The target is a DUF5629 domain-containing protein from Pseudomonas. Its site consists of several β-strands and their adjoining loops, and the binder is a 93-residue minibinder.

Target sequence: MSPTPNSLIEALQTADMLEIDGLHAWQFSLDNDLLAQVSAGSAAANSNDQIVLRIECIDGRDHRKWQFSLAAVMAARFDAQSDSWHLADGEQQHQIQCFAAISGSNDDEADTSHEA

Starting binder sequence: PPPPKVYKVDIKIKNPKLDRPPDVEINVKAPGVTVKVAIKLDKKKKTITPIVKVGKSVKPIEVPVGKKKPKTVTMPSEINGKPVEVEITVKLN

This is the structural model for those sequences.
Amino acid sequence: MSPTPNSLIEALQTADMLEIDGLHAWQFSLDNDLLAQVSAGSAAANSNDQIVLRIECIDGRDHRKWQFSLAAVMAARFDAQSDSWHLADGEQQHQIQCFAAISGSNDDEADTSHEA
Amino acid sequence: PPPPKVYKVDIKIKNPKLDRPPDVEINVKAPGVTVKVAIKLDKKKKTITPIVKVGKSVKPIEVPVGKKKPKTVTMPSEINGKPVEVEITVKLN
Repeated sequence: MSPTPNSLIEALQTADMLEIDGLHAWQFSLDNDLLAQVSAGSAAANSNDQIVLRIECIDGRDHRKWQFSLAAVMAARFDAQSDSWHLADGEQQHQIQCFAAISGSNDDEADTSHEA
Repeated sequence: PPPPKVYKVDIKIKNPKLDRPPDVEINVKAPGVTVKVAIKLDKKKKTITPIVKVGKSVKPIEVPVGKKKPKTVTMPSEINGKPVEVEITVKLN
């Protein structure tokens, strides 16, 4: 049995890819500066309302974006049956899955600066 | 219009099992292109799904765990401002 992260924050810090509501995100960002301030006890009083997680998907011609506050991310609950995190943005409930990824590239031209 | 350039990516999933993450080999034929692959396992459907990301394009490729023939799909993407097609071949060993 693999250990479950204690929080969605912990899962996001090790994730390389996300799914949100069944959509595969091409990019997400976690506000590490805010998280560091919270860990150090120096976060502003309104930090719970600040956006900590931003997710982007491209679905054909549609660009979908989600933003979640620190409070929403910290209140997320893990559902072991779906292997996903459930959280709200104040308007809707959402489901996030986190994945680790392996990278691959072709290094034959990685060192080359191309001129015009 | 001229056809987009085709970038080939081979993904080999070694010793595919549904109870543990498999070993994955990624062979990228296109210089200067980074490919990210995550693996989704579904014990109920008995499938292994590499989720392949190139640039802003993400494509899941669902494969039954017993399939021996490679599965090839294409994914449109954009590299250096030019439209390309990424041809992804998934093989289970």

At the start, binder strand 3 pairs with a target strand, its Val35 and Val37 making backbone hydrogen bonds to target Gly104 and Ile102. Binder strand 2 lies against the same stretch, while strands 4 and 5 cover a patch formed by target Met17, His24, Trp26 and Phe99. All structures and effects on binding here are a prediction model's estimates, not measurements. Each trial modifies the best design so far, called the reference, and is compared with it.

Trial 1: What does I39V do in binder strand 3?

Result: The variant scores level with the reference and is not kept. Isoleucine and valine both only graze target Phe99, and both suit a strand, so the missing carbon seems to matter little.

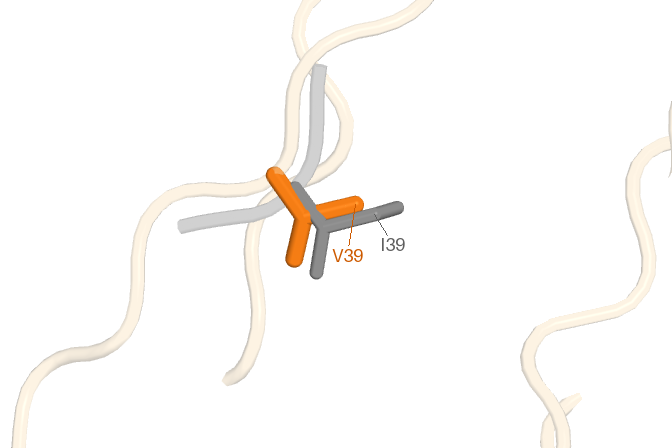
The I39V site, with no target residue near enough to draw; close-ups show old side chains in gray, new ones in orange and target residues in blue. Dashes in these pictures mark polar contacts in a single prediction; the text follows the consensus of the predictions, so the two can differ.

Trial 2: How does K40Y, in strand 3, affect the complex?

Result: Predicted affinity decreases. Binder Lys40 forms a salt bridge with target Glu19 and rests against Phe99. Tyrosine touches both but has no positive charge, so losing the salt bridge is the likely cost. Binder Ala38 and Ile51 also lose contact with target Phe99.

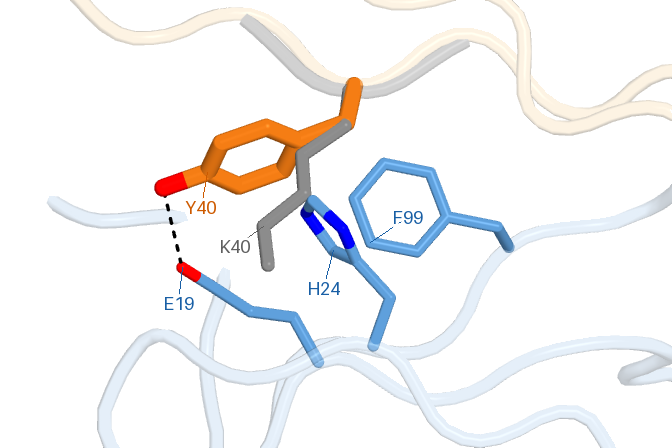
K40Y beside target Glu19, His24 and Phe99, with the old binder laid onto the new pose.

Trial 3: What follows from K36P, in the same strand?

Result: The variant scores far below the reference. Binder Lys36 only brushes target Met17 and Ala101 through Ser103, yet with proline the binder cannot be placed reliably. Proline lacks an amide hydrogen and restricts the backbone, so it probably distorts the strand between binder Val35 and Val37, which pair with the target.

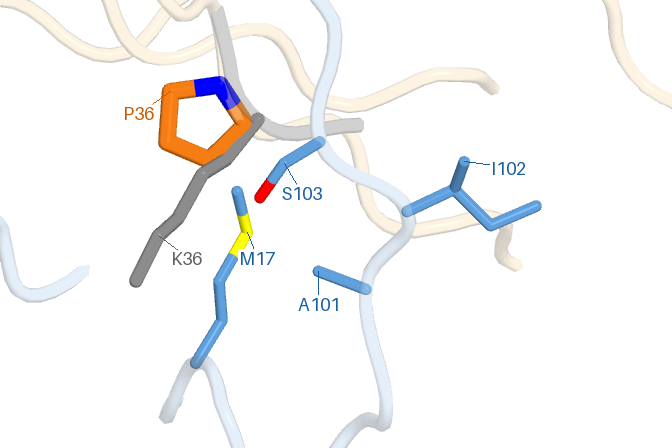
K36P laid onto the earlier pose, near target Met17, Ala101, Ile102 and Ser103.

Trial 4: What if K53I in strand 4 joins the loop mutations G32T and G55L?

Result: Predicted affinity is essentially unchanged. Binder Lys53 touches target Met17 and hydrogen-bonds to the Trp26 backbone, whereas Ile53 simply lies against that tryptophan. Neither new loop residue holds a contact. Added packing around target Trp26 may offset the lost hydrogen bonding, but the individual effects are not separated.

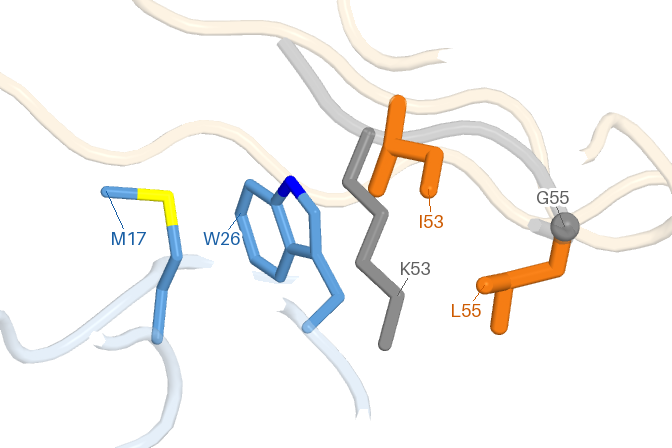
K53I and G55L with target Met17 and Trp26.

Trial 5: How do I26V, P50V and P76E, in strands 2, 4 and 6, act together?

Result: The modelled interface deteriorates. Binder Ile26 spans target Ile102 and Gly104, while the shorter valine reaches only Gly104. That gap is a plausible cause, although replacing the prolines, which have no lasting target contact, could also affect the binder's fold.

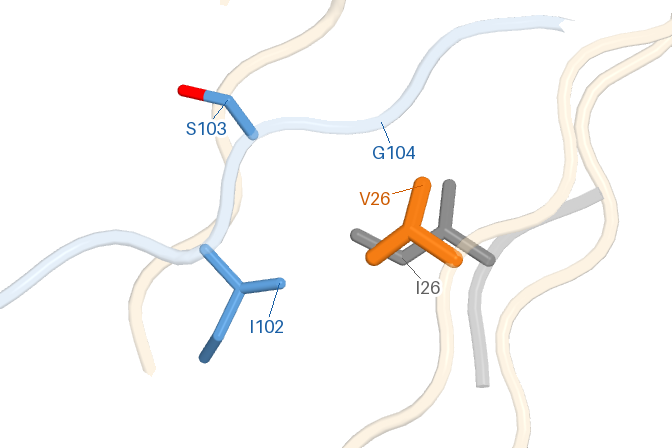
I26V opposite target Ile102, Ser103 and Gly104.

Trial 6: What is the effect of D23S in strand 2?

Result: The design scores about the same as the reference. Neither aspartate nor serine engages the target consistently, which suggests that this charge contributes little.

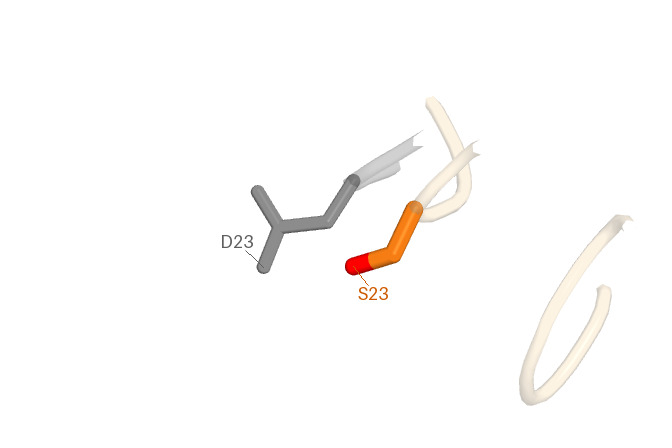
D23S, with no target residue close enough to show.

Trial 7: What happens when strand 3 receives K36H, A38T and K40R?

Result: The modelled interface holds roughly steady, and the starting design remains the reference. Binder His36 meets target Trp26 and hydrogen-bonds to Ser103, binder Thr38 adds contact with target Met17 and Trp26, and Arg40 preserves the salt bridge to target Glu19. However, binder Lys53 loses its hold on target Met17 and the Trp26 backbone, so gains and losses may cancel.

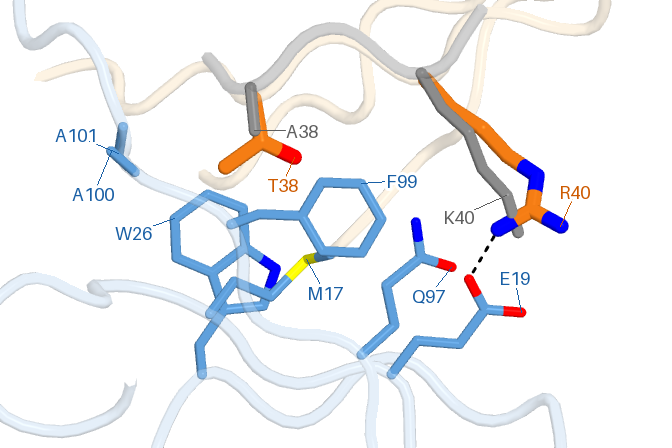
A38T and K40R among target residues including Met17, Glu19, Trp26 and Phe99.

Trial 8: What does A30Y do in the loop between strands 2 and 3?

Result: Predicted affinity increases, and Tyr30 enters the reference. Like alanine, tyrosine only skims target Asn106. Its binder neighbours shift, though: the Lys29 backbone now hydrogen-bonds to that asparagine and Pro31 settles against it, while Val28 stops packing there. The benefit may come from how the loop sits.

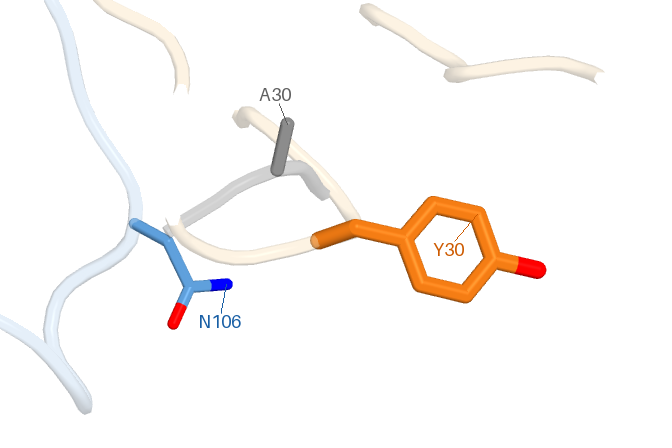
A30Y next to target Asn106.

Trial 9: How does the design respond to N27D in strand 2?

Result: It scores above the reference, so Asp27 is carried forward with Tyr30. Position 27 has no persistent target contact before or after, but binder Val28 regains its packing against target Asn106. An indirect effect is possible, though the contacts do not establish one.

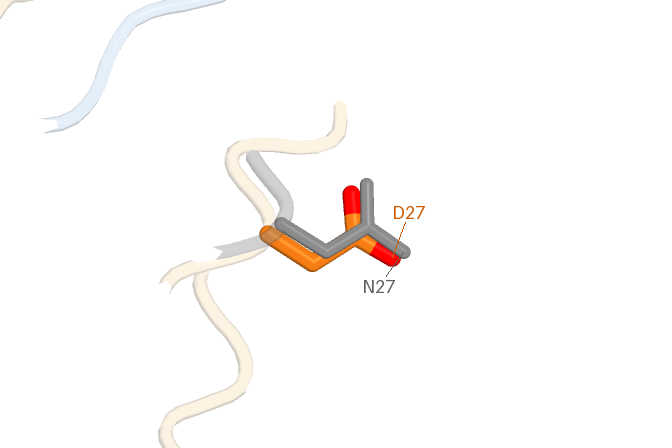
N27D, with no target residue within drawing range.

Trial 10: What comes of Y30H in the loop after strand 2?

Result: Predicted affinity hardly moves, and Tyr30 stays. Histidine makes the same glancing contact with target Asn106, so either ring appears to serve.

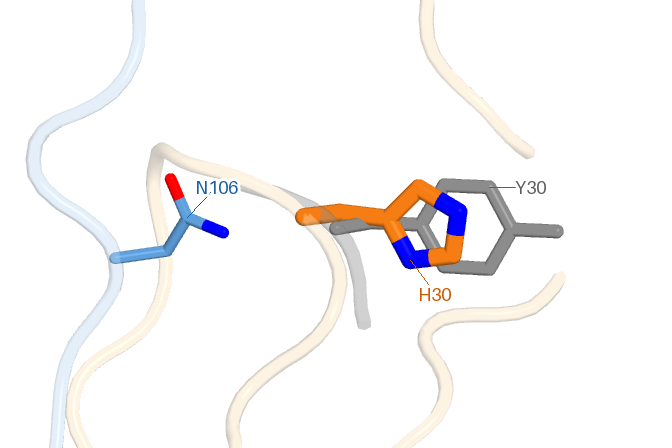
Y30H beside target Asn106.

Trial 11: What does V58Q do in strand 5?

Result: The mutation is predicted to destabilize the complex greatly. Binder Val58 sits against the rings of target His24 and Trp26. Glutamine trades this for a hydrogen bond to the target Ala25 backbone, and binder Lys53 and Lys56 also let go of target Trp26. A polar bond is apparently a poor substitute for nonpolar cover on this aromatic patch.

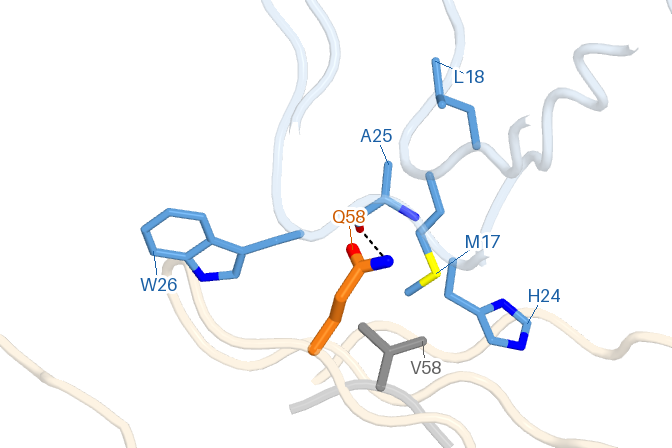
V58Q with target residues including His24, Ala25 and Trp26.

Trial 12: How does A38L fare in strand 3?

Result: Predicted affinity decreases sharply. Leucine retains alanine's contacts with target Phe99 and Ala101 and also reaches Met17 and Trp26. Yet binder Lys40 and Ile51 come away from target Phe99, and binder Lys53 from target Met17. The bulky side chain probably crowds a tight space and displaces its neighbours.

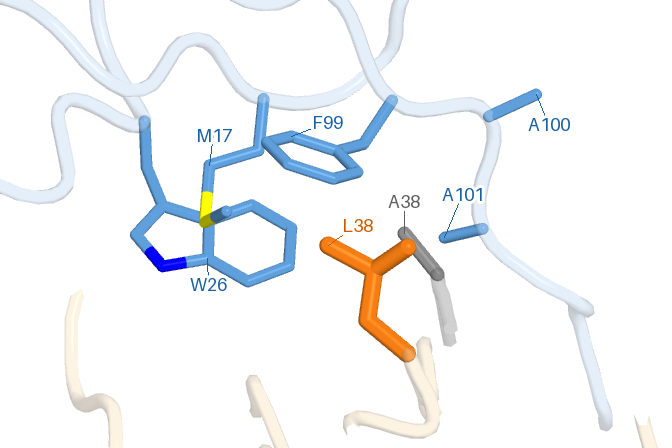
A38L amid target Met17, Trp26, Phe99, Ala100 and Ala101.

Trial 13: What about V33P, in the loop leading into strand 3?

Result: This variant scores below the reference. Binder Val33 lightly touches target Gly104 through Asn106; proline loses even that, and binder Pro31 slips off target Asn106. The added backbone constraint may reshape the loop.

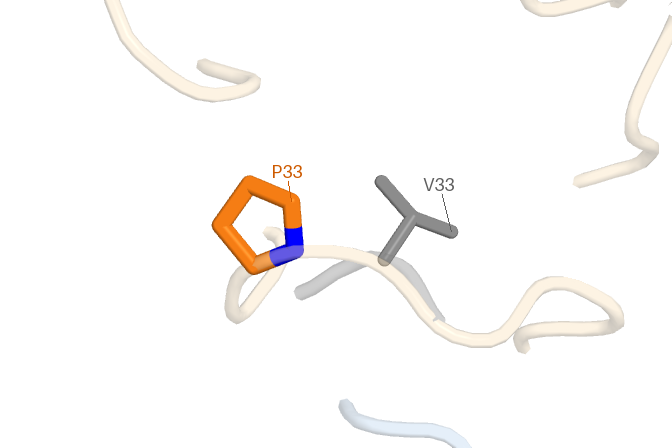
V33P, with no target residue near enough to appear.

Trial 14: What does P31I do in the same loop?

Result: The modelled interface deteriorates. Isoleucine keeps contact with target Asn106 and adds Glu109, while binder Val28 loses its packing on that asparagine. Proline's rigidity may be worth more at this position than isoleucine's reach.

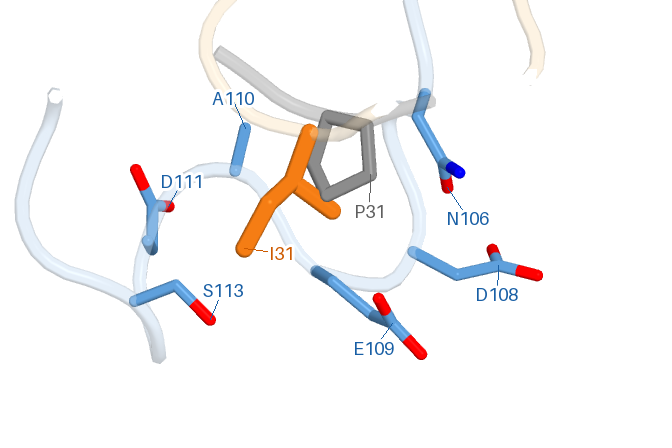
P31I with target residues including Asn106 and Glu109.

Trial 15: How does V24I in strand 2 compare?

Result: It scores on a par with the reference and is set aside. Both side chains lean on target Ile102, and the extra carbon finds no new partner.

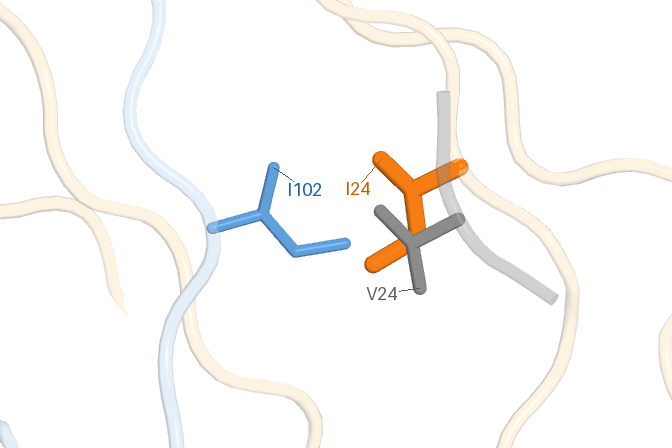
V24I beside target Ile102.

Trial 16: What happens with P1G at the N-terminus, I26R in strand 2 and K40R in strand 3?

Result: The combination scores far below the reference, and no reliable bound arrangement emerges. Binder Pro1 has no regular target contact, and Arg40 is tolerated alongside other mutations in trial 7. Suspicion therefore falls on Arg26, which puts a charge where isoleucine covers target Ile102 and Gly104, but it is not tested alone.

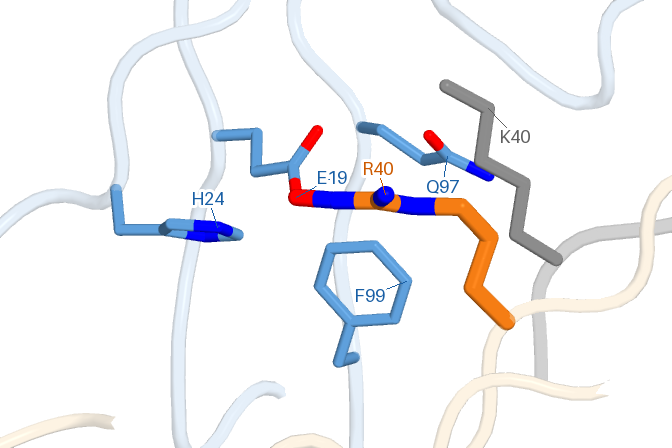
K40R with target Glu19, His24, Gln97 and Phe99.

Trial 17: What do I26L, I39V and V58I do together in strands 2, 3 and 5?

Result: The modelled interface improves greatly, and all three join the reference. Binder Leu26 adds target Ser103 to its contacts with Ile102 and Gly104. Binder Ile58 still covers target His24 and Trp26, and now also touches Asp59 and hydrogen-bonds to it through the backbone. Binder Val39 only grazes target Phe99 and Ala100. A closer nonpolar fit at 26, 58 or both is plausible, since I39V alone changes little in trial 1, but this trial cannot divide the credit.

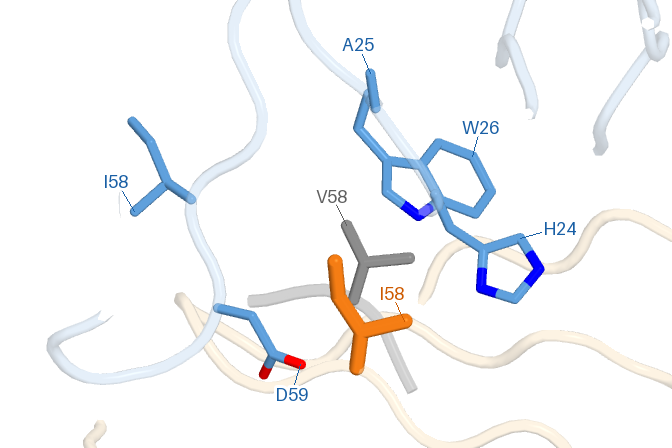
Binder V58I with target His24, Ala25, Trp26, Ile58 and Asp59.

Trial 18: What follows from the loop mutations Y30D and P31L combined with K36L in strand 3?

Result: Together they are predicted to destabilize the complex severely. Binder Asp30 remains at the fringe of target Asn106, and Leu31 lacks proline's contact with target Glu109. Binder position 36 leaves target Trp26 for Met17, Ala101 and Ser103. Farther away, binder Lys56 and Ile58 lose their backbone hydrogen bonds to target Gly60 and Asp59, suggesting a wider shift that cannot be assigned to one mutation.

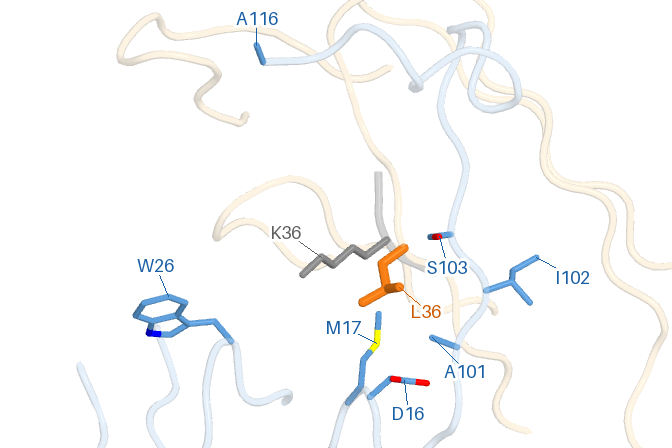
K36L with target residues including Met17, Trp26, Ala101 and Ser103.

Trial 19: What does L26I do on its own in strand 2?

Result: Predicted affinity decreases steeply, so Leu26 stays. Isoleucine keeps target Ile102 and Gly104 but loses Ser103. Binder Lys36 and Ala38 also leave target Trp26, and Ala38 moves from target Met17 to Ala101. This reversal shows that Leu26 matters in the presence of binder Val39 and Ile58. Leucine is the same size as isoleucine but branches farther from the backbone, which may let the binder's sheet seat better.

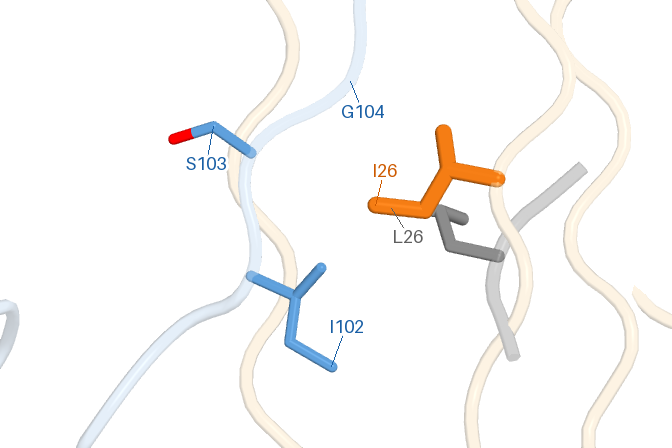
L26I opposite target Ile102, Ser103 and Gly104.

The best design overall comes from trial 17 and carries I26L, N27D, A30Y, I39V and V58I. It scores far above the start, and its interface is predicted with confidence.

Final binder sequence: PPPPKVYKVDIKIKNPKLDRPPDVELDVKYPGVTVKVAVKLDKKKKTITPIVKVGKSIKPIEVPVGKKKPKTVTMPSEINGKPVEVEITVKLN

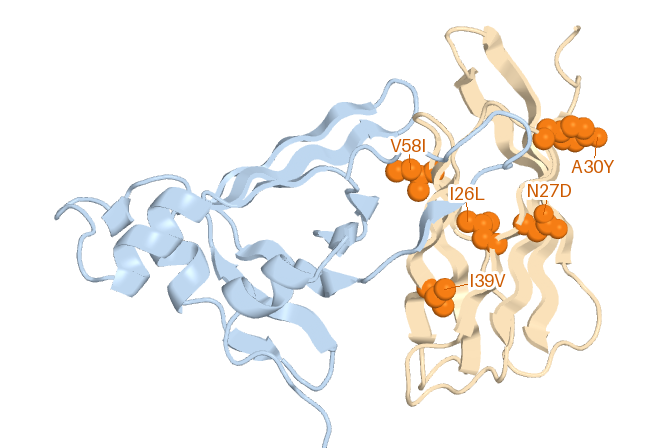
The final complex, with the target pale blue, the binder pale orange and the side chains that differ from the start as orange spheres.

For this target, the predictions favor backbone pairing of binder Val35 and Val37 with target Gly104 and Ile102, flanked by well-fitted nonpolar side chains. Binder position 26 does best with leucine over target Ile102 through Gly104, while position 24 accepts valine or isoleucine. Binder position 58 suits a branched nonpolar residue against target His24 and Trp26. Position 38 favors a small side chain, and position 40 a positive charge facing target Glu19. Around the binder loop that meets target Asn106, the preferences are aspartate at 27, tyrosine or histidine at 30 and proline at 31, the first two apparently acting indirectly.

The predictions disfavor proline at binder position 33 or 36, leucine's bulk at 38, tyrosine in place of the charge at 40, polar glutamine at 58, and probably a shortened or charged side chain at 26.